# Designing a minibinder against a histidine kinase

Histidine kinase target sequence: MLAKDAPAAAAASASEHAPDPRVKRLLDKLKYKYEVDEDGDYKLVFDLDDDDEDEKKGRSQLVYVRSPVFDYGSHEVREVWAPAYKAKSDEFPAKVANRLLEASQESKLGGWAKQGQYAVFVIKVATNASAEQLDDAINAAIQSADQMEAELTPGKDEF

Starting minibinder sequence: QDVEDLSDEERRELVEQILIPEVRKRLKGHVEADLFLIKYRQNGGAPSQIMLVRFLRYMQQELAQ

The predicted pose of the binder on its target:
């Protein structure tokens, strides 16, 4: 299950699943293609293929701009999510968990969270963020998730 | 003229005719250039004015070194 397959209790009502039009406005201004999912979140897909002759087609990265808003003091934020790893069990191997903690300290924007079996890169973005600030969060999500996925599950040559 | 005045097709032509060749020539392997190309391909159309202006600024800084 990807991070977006959270338990049904998290998707309790239709009003709690309403897509936030402020996100739509920014994504439309940035000209990103997106689908609104059943949770009211904005799902973006990025094709990671390049022109390298040895590169295999079909690699992609999911990025979600989530509609829910969270408050802490003067901060009102939403989250950008990019999943990159699914453990074989409910626990991450210790080496993976430690690497994710280290990567979070190294990250300039956002950090890694465990969501059940998934490692998800999470950036908190102010609800009044500009299109440029949201785009920065999307960039961080793409780069961080792609880099970590390659590191943790390398394409057959283990690094 | 100002990048903000370009049509969608003019922005696409700028990317295809100028920016992509320059990336391949001088910025291959740079994360910011890779991200720009990924985002450019994402919607199958022209880049937003925001995306283009930001990438042009990046290129100017990087190629001035």
């Amino acid at each position: 299950m990807l991070a977006k397959d959270a338990p049904a209790a998290a998707a309790a009502s239709a009003s709690e699943h309403a897509p936030d039009p402020r996100v739509k406005r920014l994504l439309d201004k940035l000209k990103y293609k997106y689908e609104v999912d059943e949770d009211g979140d904005y799902k973006l897909v990025f094709d990671l293929d390049d022109d390298d002759e040895d590169e295999k087609k079909g690699r992609s990265q999911l990025v979600y701009v989530r509609s829910p808003v969270f408050d802490y003091g003067s901060h009102e934020v939403r989250e950008v999510w990019a999943p990159a790893y699914k453990a074989k069990s409910d626990e991450f191997p210790a080496k993976v968990a430690n690497r994710l903690l280290e990567a979070s300290q190294e990250s300039k924007l956002g950090g890694w969270a465990k969501q059940g079996q998934y490692a998800v890169f999470v950036i908190k973005v102010a609800t009044n963020a500009s299109a440029e600030q949201l785009d920065d969060a999307i960039n961080a999500a793409i780069q961080s998730a792609d880099q970590m996925e390659a590191e943790l599950t390398p394409g057959k040559d283990e690094f | 003229q100002d990048v903000e005045d370009l049509s969608d097709e003019e922005r696409r032509e700028l990317v295809e005719q100028i920016l992509i060749p320059e990336v391949r020539k001088r910025l291959k392997g740079h994360v910011e250039a890779d991200l720009f190309l990924i985002k450019y391909r994402q919607n199958g159309g022209a880049p937003s004015q925001i995306m283009l202006v930001r990438f042009l600024r990046y290129m100017q800084q990087e190629l001035a070194q």

All structures and effects on binding described here are computed predictions, not measurements.

## Helix 2 and the target's strand

The first mutant carries I38→A in the binder's helix 2, and after this substitution the predicted affinity is higher than that of the starting design. Binder I38 rests against target F46 and L48, whereas the alanine only grazes F46, D47 and L48. Nearby, binder L35 now reaches target Q143. Binder K39 gives up its packing against target N139, but gains a hydrogen bond to Y32 and settles against F46.

Trimming a hydrophobic side chain often costs affinity, so one reading is that the branched isoleucine is too bulky here and that alanine lets its neighbours fit better. This mutant becomes the current lead.

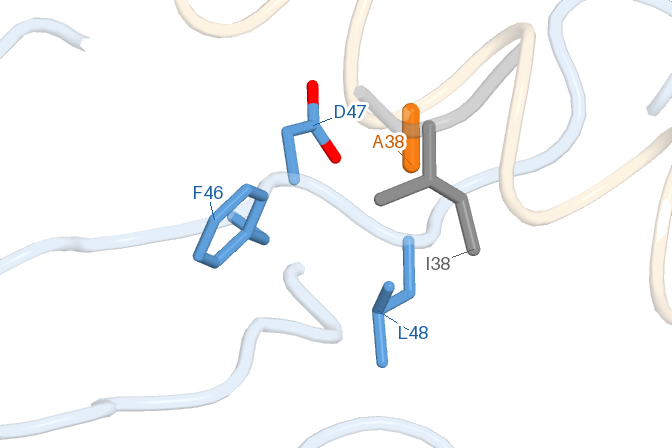
Binder I38→A beside target F46, D47 and L48, with the old side chain in gray, the new one in orange and the target's residues in blue. The close-ups each come from a single predicted structure, whose polar contacts are dashed; only those that persist from model to model count as bonds in the text.

The next mutant combines Q42→M in helix 2 with S48→A in the following loop, and the pair is predicted to be very harmful to binding. In the lead, binder Q42 hydrogen-bonds to the backbone of target K33 and V45 while lying against K33 and F46. Binder S48 hydrogen-bonds to the backbone of target L30 and touches L30 and K31.

The mutant cannot be placed reliably on the target, so its contacts are unknown. Neither new side chain can reproduce those hydrogen bonds, which is a plausible cause, though the blame cannot be divided between them. Neither is kept.

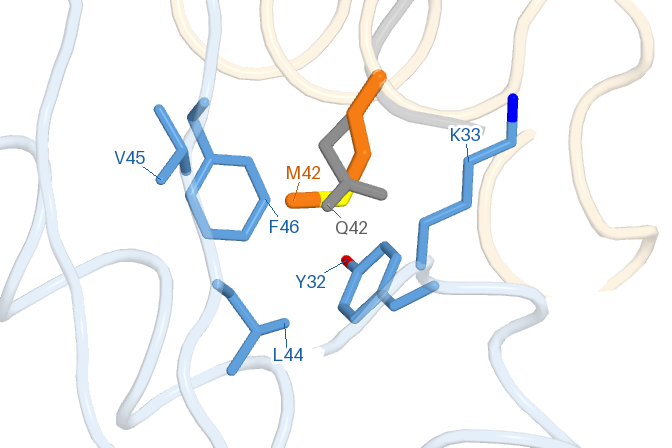
Binder Q42→M, shown with target Y32, K33, L44, V45 and F46.

With the current lead as the baseline, R24→Y in helix 1 together with Q42→D sharply lowers the predicted affinity. Binder R24 forms salt bridges with target D51 and D52, while the tyrosine simply leans on D50. Binder D42 still touches target K33 but loses the backbone hydrogen bonds and the contact with F46. Binder L35 and K39 also lose packing, and new contacts, including a salt bridge from binder K28 to target D50, evidently do not compensate.

Aspartate is shorter than glutamine and has no amide to donate a hydrogen bond, so it probably suits the exposed target backbone poorly. The tyrosine may also contribute, and the lead stays as it is.

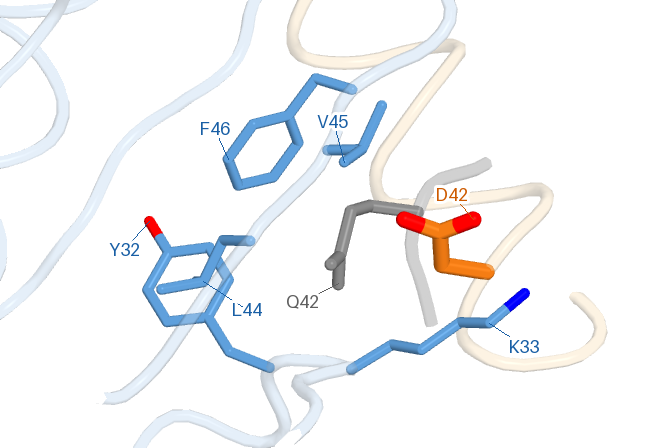
Binder Q42→D, shown with target Y32, K33 and the strand residues L44 to F46.

The K39→R mutant, modelled in complex with the target, appears to be a much weaker binder. From helix 2, binder K39 forms a salt bridge with target D135, hydrogen-bonds to Y32 and N139, and lies against Y32 and F46. Arginine keeps all of this and adds packing against target N139 and I142, so the contacts do not explain the drop. Its broad guanidinium group may be harder to accommodate than the compact amine of lysine. The lead retains K39.

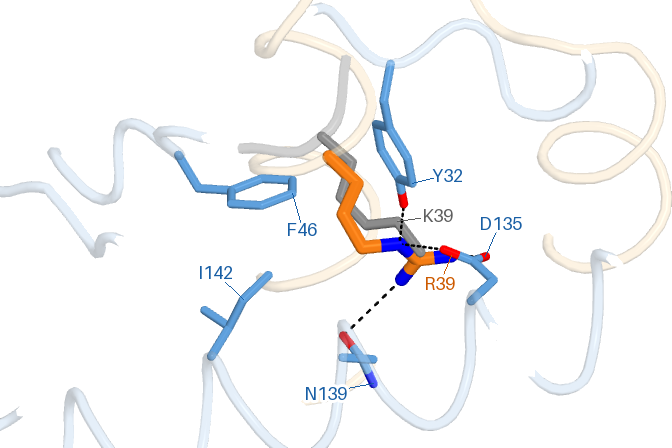
Binder K39→R among target Y32, F46, D135, N139 and I142.

## The flanking helices and the loop before helix 3

Within the binder, R24→H does not appreciably alter the predicted affinity. The arginine's salt bridges to target D51 and D52 give way to simple contact between histidine and D52. Histidine is mostly uncharged at neutral pH, so these charge pairs seem to contribute little, perhaps because water competes for them along the target's acidic loop. The substitution is not carried forward.

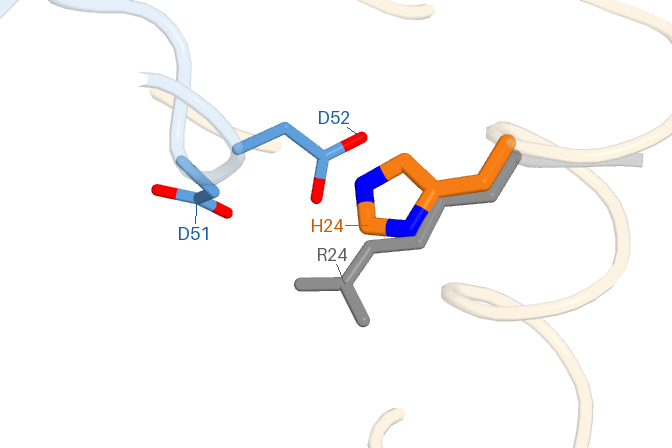
Binder R24→H next to target D51 and D52.

After I50→N and R54→K, both in helix 3, the predicted affinity is far lower. In the lead, binder I50 sits against target K29 and L30. Binder R54 lies along target E132, hydrogen-bonds to its backbone and forms salt bridges with E132, D135 and D136.

No dependable bound arrangement emerges for the mutant. Asparagine puts a polar group where a hydrophobic one packed, and lysine keeps the charge but cannot spread hydrogen bonds as widely as arginine. Either or both could be responsible, and both are dropped.

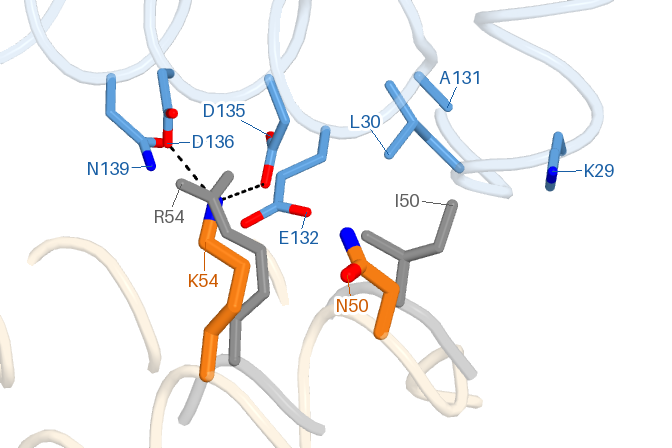
Binder I50→N and R54→K, shown with target K29, L30, E132, D135 and D136.

For binding to the target, S48→W is predicted to be severely harmful. The small binder serine tucks against target L30 and K31 and hydrogen-bonds to the L30 backbone. With tryptophan, the binder's position is too uncertain for contacts to be read. The likely difficulty is fitting a large ring where the loop runs close to the target. S48 stays.

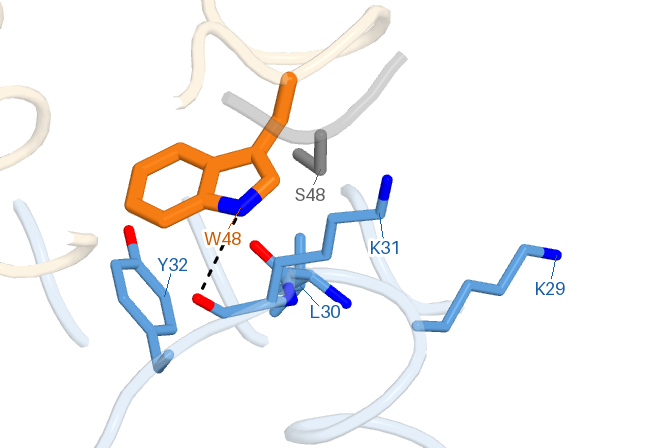
Binder S48→W beside target K29, L30, K31 and Y32.

Relative to the current lead, R54→F lowers the computed affinity. The arginine's network with target E132, D135 and D136 disappears, and phenylalanine merely brushes N139. Binder Q42 picks up contact with target Y32, and binder I50 with target A131, without making up the difference. A neutral ring presumably offers little to a helix face lined with carboxylates, and the lead keeps R54.

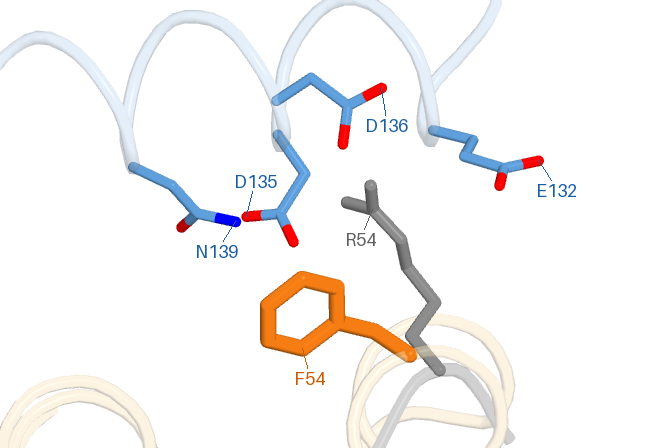
Binder R54→F facing target E132, D135, D136 and N139.

## The target's charged patches

The mutant with K28→E in the loop after helix 1 and R41→K in helix 2 seems, as modelled, about as strong a binder as the lead. Binder K28 forms a salt bridge with target D52, whereas glutamate finds no lasting partner. Binder K41 preserves the arginine's hydrogen bonds to the backbone of target D47 and D49, and adds packing against D47 and salt bridges with D47 and D51. A gain at one position may cancel a loss at the other, or both may matter little. The pair is not adopted.

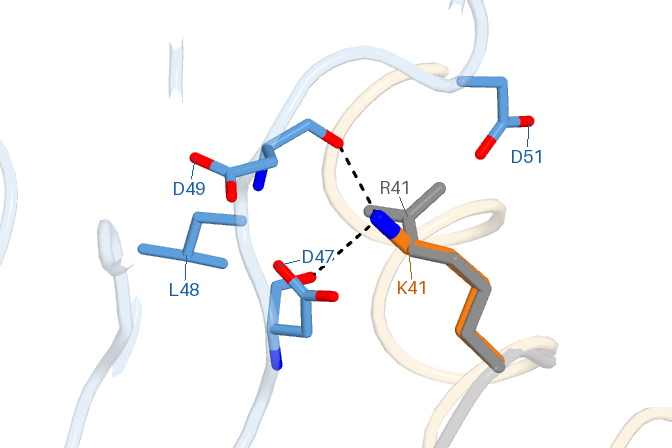
Binder R41→K alongside target D47, L48, D49 and D51.

In the binder's helix 1, D8→Q leaves the expected affinity essentially unchanged. Binder D8 forms a salt bridge with target K31, and the neutral glutamine rests against the same residue. The charge pair therefore looks dispensable, as surface salt bridges often are. The lead continues with D8.

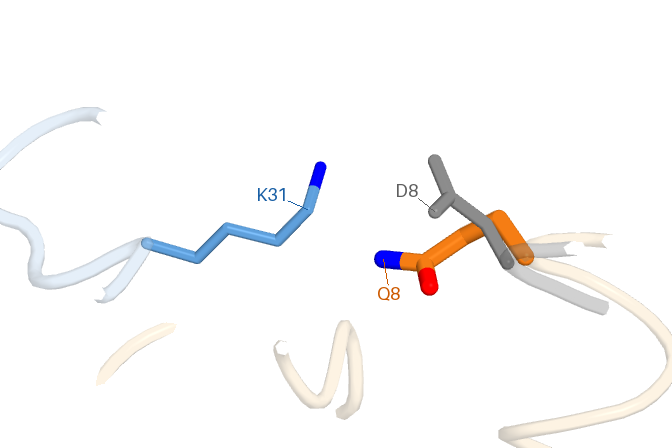
Binder D8→Q next to target K31.

After V31→P and R41→K, both in helix 2, the predicted affinity is higher. Binder V31 lies against target Q143, which proline only skims. Binder K41 again keeps the hydrogen bonds to the backbone of target D47 and D49, and it both packs against and forms salt bridges with D47 and D51.

Lysine appears well placed among these acidic residues, while proline may steady the start of the helix by restricting the backbone. Neither substitution is tested alone, and R41→K brings no net gain when paired with K28→E, so the credit belongs to the pair. Both enter the current lead, joining A38.

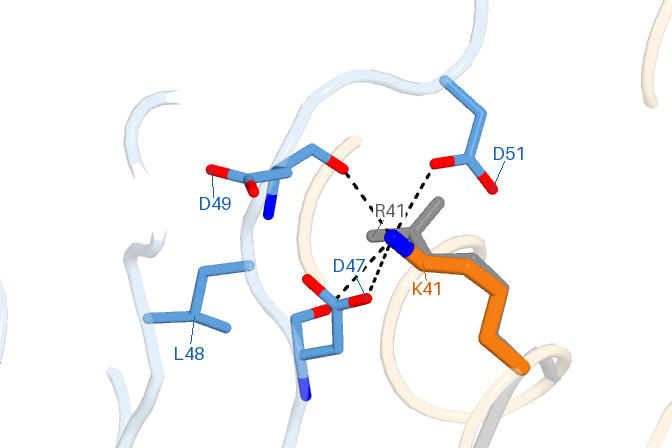
Binder R41→K, shown with target D47, L48, D49 and D51.

R54→S is computed to harm binding to the target. Serine makes no persistent contact, so the arginine's salt bridges to target D135 and D136 and its hold on E132 are gone. Binder I50 now touches target E132, while the hydrogen bonds from binder K39 to target Y32 and from binder S48 to target L30 are lost. Since a small polar residue and a large aromatic one both fall short here, the site probably favors a long, positively charged side chain. R54 remains.

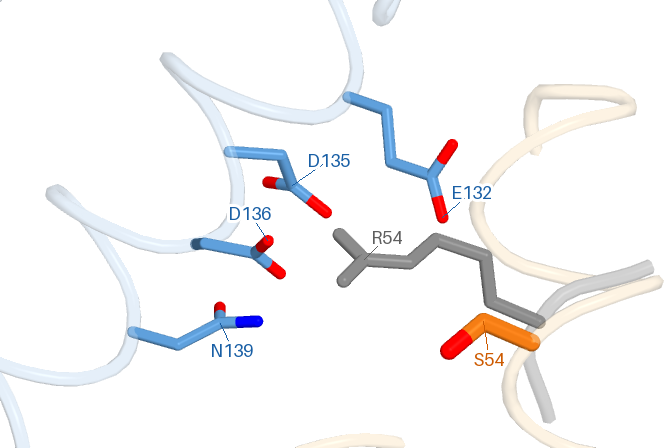
Binder R54→S facing target E132, D135, D136 and N139.

Against the current lead, L35→S combined with the reversal K41→R lowers the predicted affinity. Binder L35, in helix 2, covers target N139, I142 and Q143. Serine hydrogen-bonds to N139 and Q143 but no longer reaches I142. The restored binder R41 has no stable contact, where lysine engages target D47, D49 and D51.

Binder P31 and E32 gain hydrogen bonds to the target helix, while binder K39 loses its own to target Y32 and N139. The added polar contacts seem a poor exchange for hydrophobic packing and salt bridges, although the effects of the substitutions cannot be separated. Neither is retained.

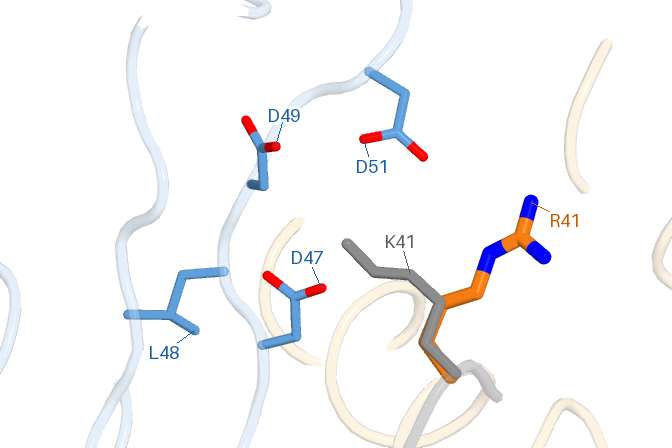
Binder K41→R near target D47, L48, D49 and D51.

## The ends of helix 2 and the adjoining loop

Modelled with the target, the E32→D mutant looks like a weaker binder. Binder E32 hardly meets target Q143, whereas the shorter aspartate hydrogen-bonds to it. Other contacts appear, including a salt bridge from binder D34 to target R59. However, binder K39 loses its packing against target Y32 and F46, and binder K41 its packing against target D51. The new bond may draw helix 2 into a less favorable position, and aspartate is also generally a poorer helix former than glutamate. The lead keeps E32.

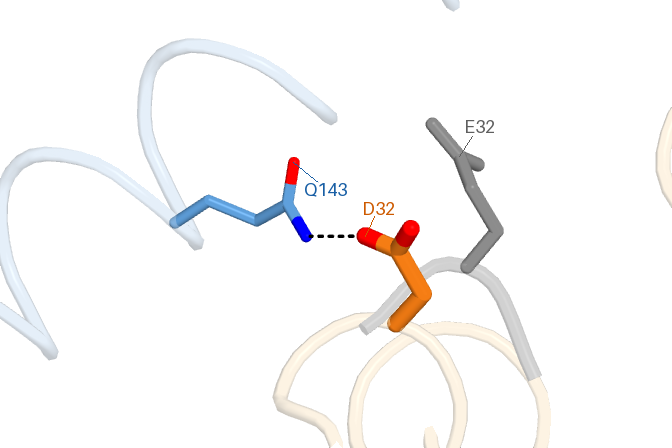
Binder E32→D beside target Q143.

Within the binder, Q42→R greatly decreases the predicted affinity. Like glutamine, arginine hydrogen-bonds to the backbone of target K33 and V45 and lies against K33 and F46. It even adds contact with target Y32 and a bond between its own backbone and that of K33. Binder N43 gains a hydrogen bond to the backbone of target L30, and binder K39 loses one to target Y32.

These contacts do not account for so large a drop. One possibility is that extra bulk and positive charge are costly near target K33 and binder K39. Q42 stays.

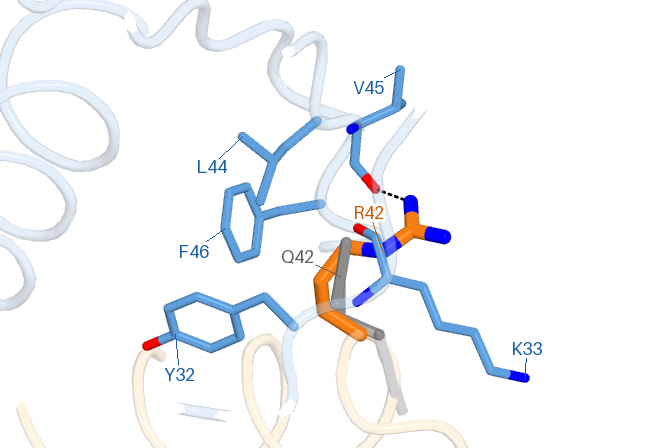
Binder Q42→R, shown with target Y32, K33, L44, V45 and F46.

After P47→A, in the loop before helix 3, the predicted affinity is higher. Proline and alanine alike make only glancing contact with target K31, so the effect is probably indirect. Binder N43 gains packing against target Y32 and K33, and binder I50 against target A131. In exchange, binder K39 and S48 lose their respective hydrogen bonds to target Y32 and L30, and binder K41 loses its packing against target D51.

Removing the proline ring may free the loop to settle more comfortably. The result also suggests that losing those same bonds is not enough to explain the earlier setbacks. This mutant becomes the current lead.

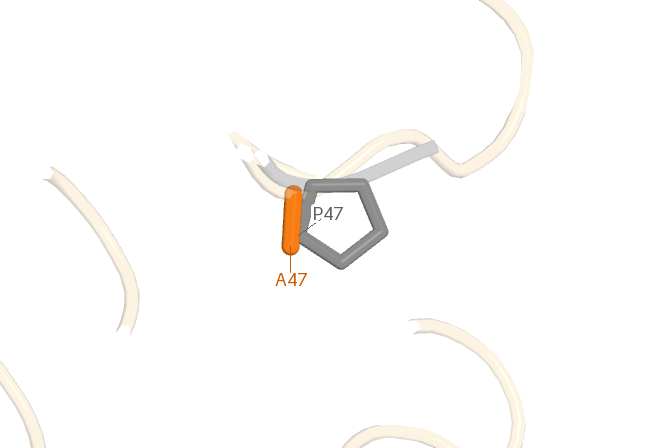
Binder P47→A, with no target residue close enough to be drawn.

## The whole interface

The best design overall carries V31→P, I38→A, R41→K and P47→A. It is predicted to bind far better than the starting design, and its interface is modelled with confidence.

Final sequence: QDVEDLSDEERRELVEQILIPEVRKRLKGHPEADLFLAKYKQNGGAASQIMLVRFLRYMQQELAQ

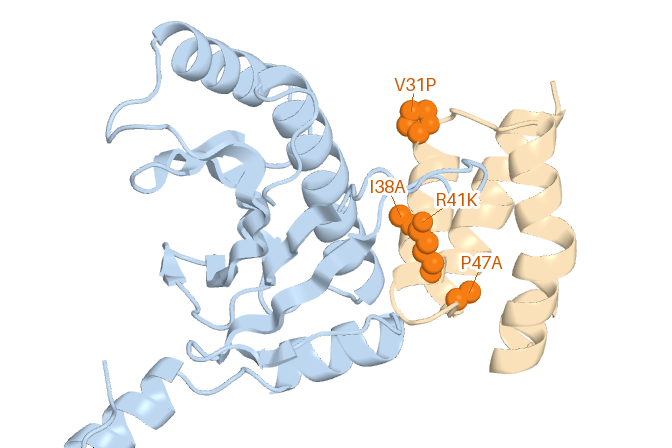
The whole final complex, with the target in pale blue, the binder in pale orange and the side chains that differ from the start as orange spheres.

The predictions favor a binder anchored by K39, Q42 and R54. Position 39 suits a lysine that lies against target Y32 and F46 and reaches D135 and N139. Position 42 suits a neutral glutamine that bonds to the backbone of target K33 and V45. Position 54 suits an arginine spanning target E132, D135 and D136.

Around these anchors, the predictions favor small binder residues: alanine at 38 and 47, and serine at 48. They also support hydrophobic L35 and I50 against the target's helices, and P31 together with a K41 that faces target D47 and D51, though this evidence comes only from paired substitutions. The salt bridges from binder D8 and R24 appear optional.

The changes to avoid in the binder are arginine at 39 or 42, a bulky ring at 48, an uncharged residue at 54 and aspartate at 32. Methionine and aspartate at 42 are also suspect. Extra contacts alone are a poor guide for this target, where predicted affinity seems to depend more on side chains of the size and charge that each site can accommodate.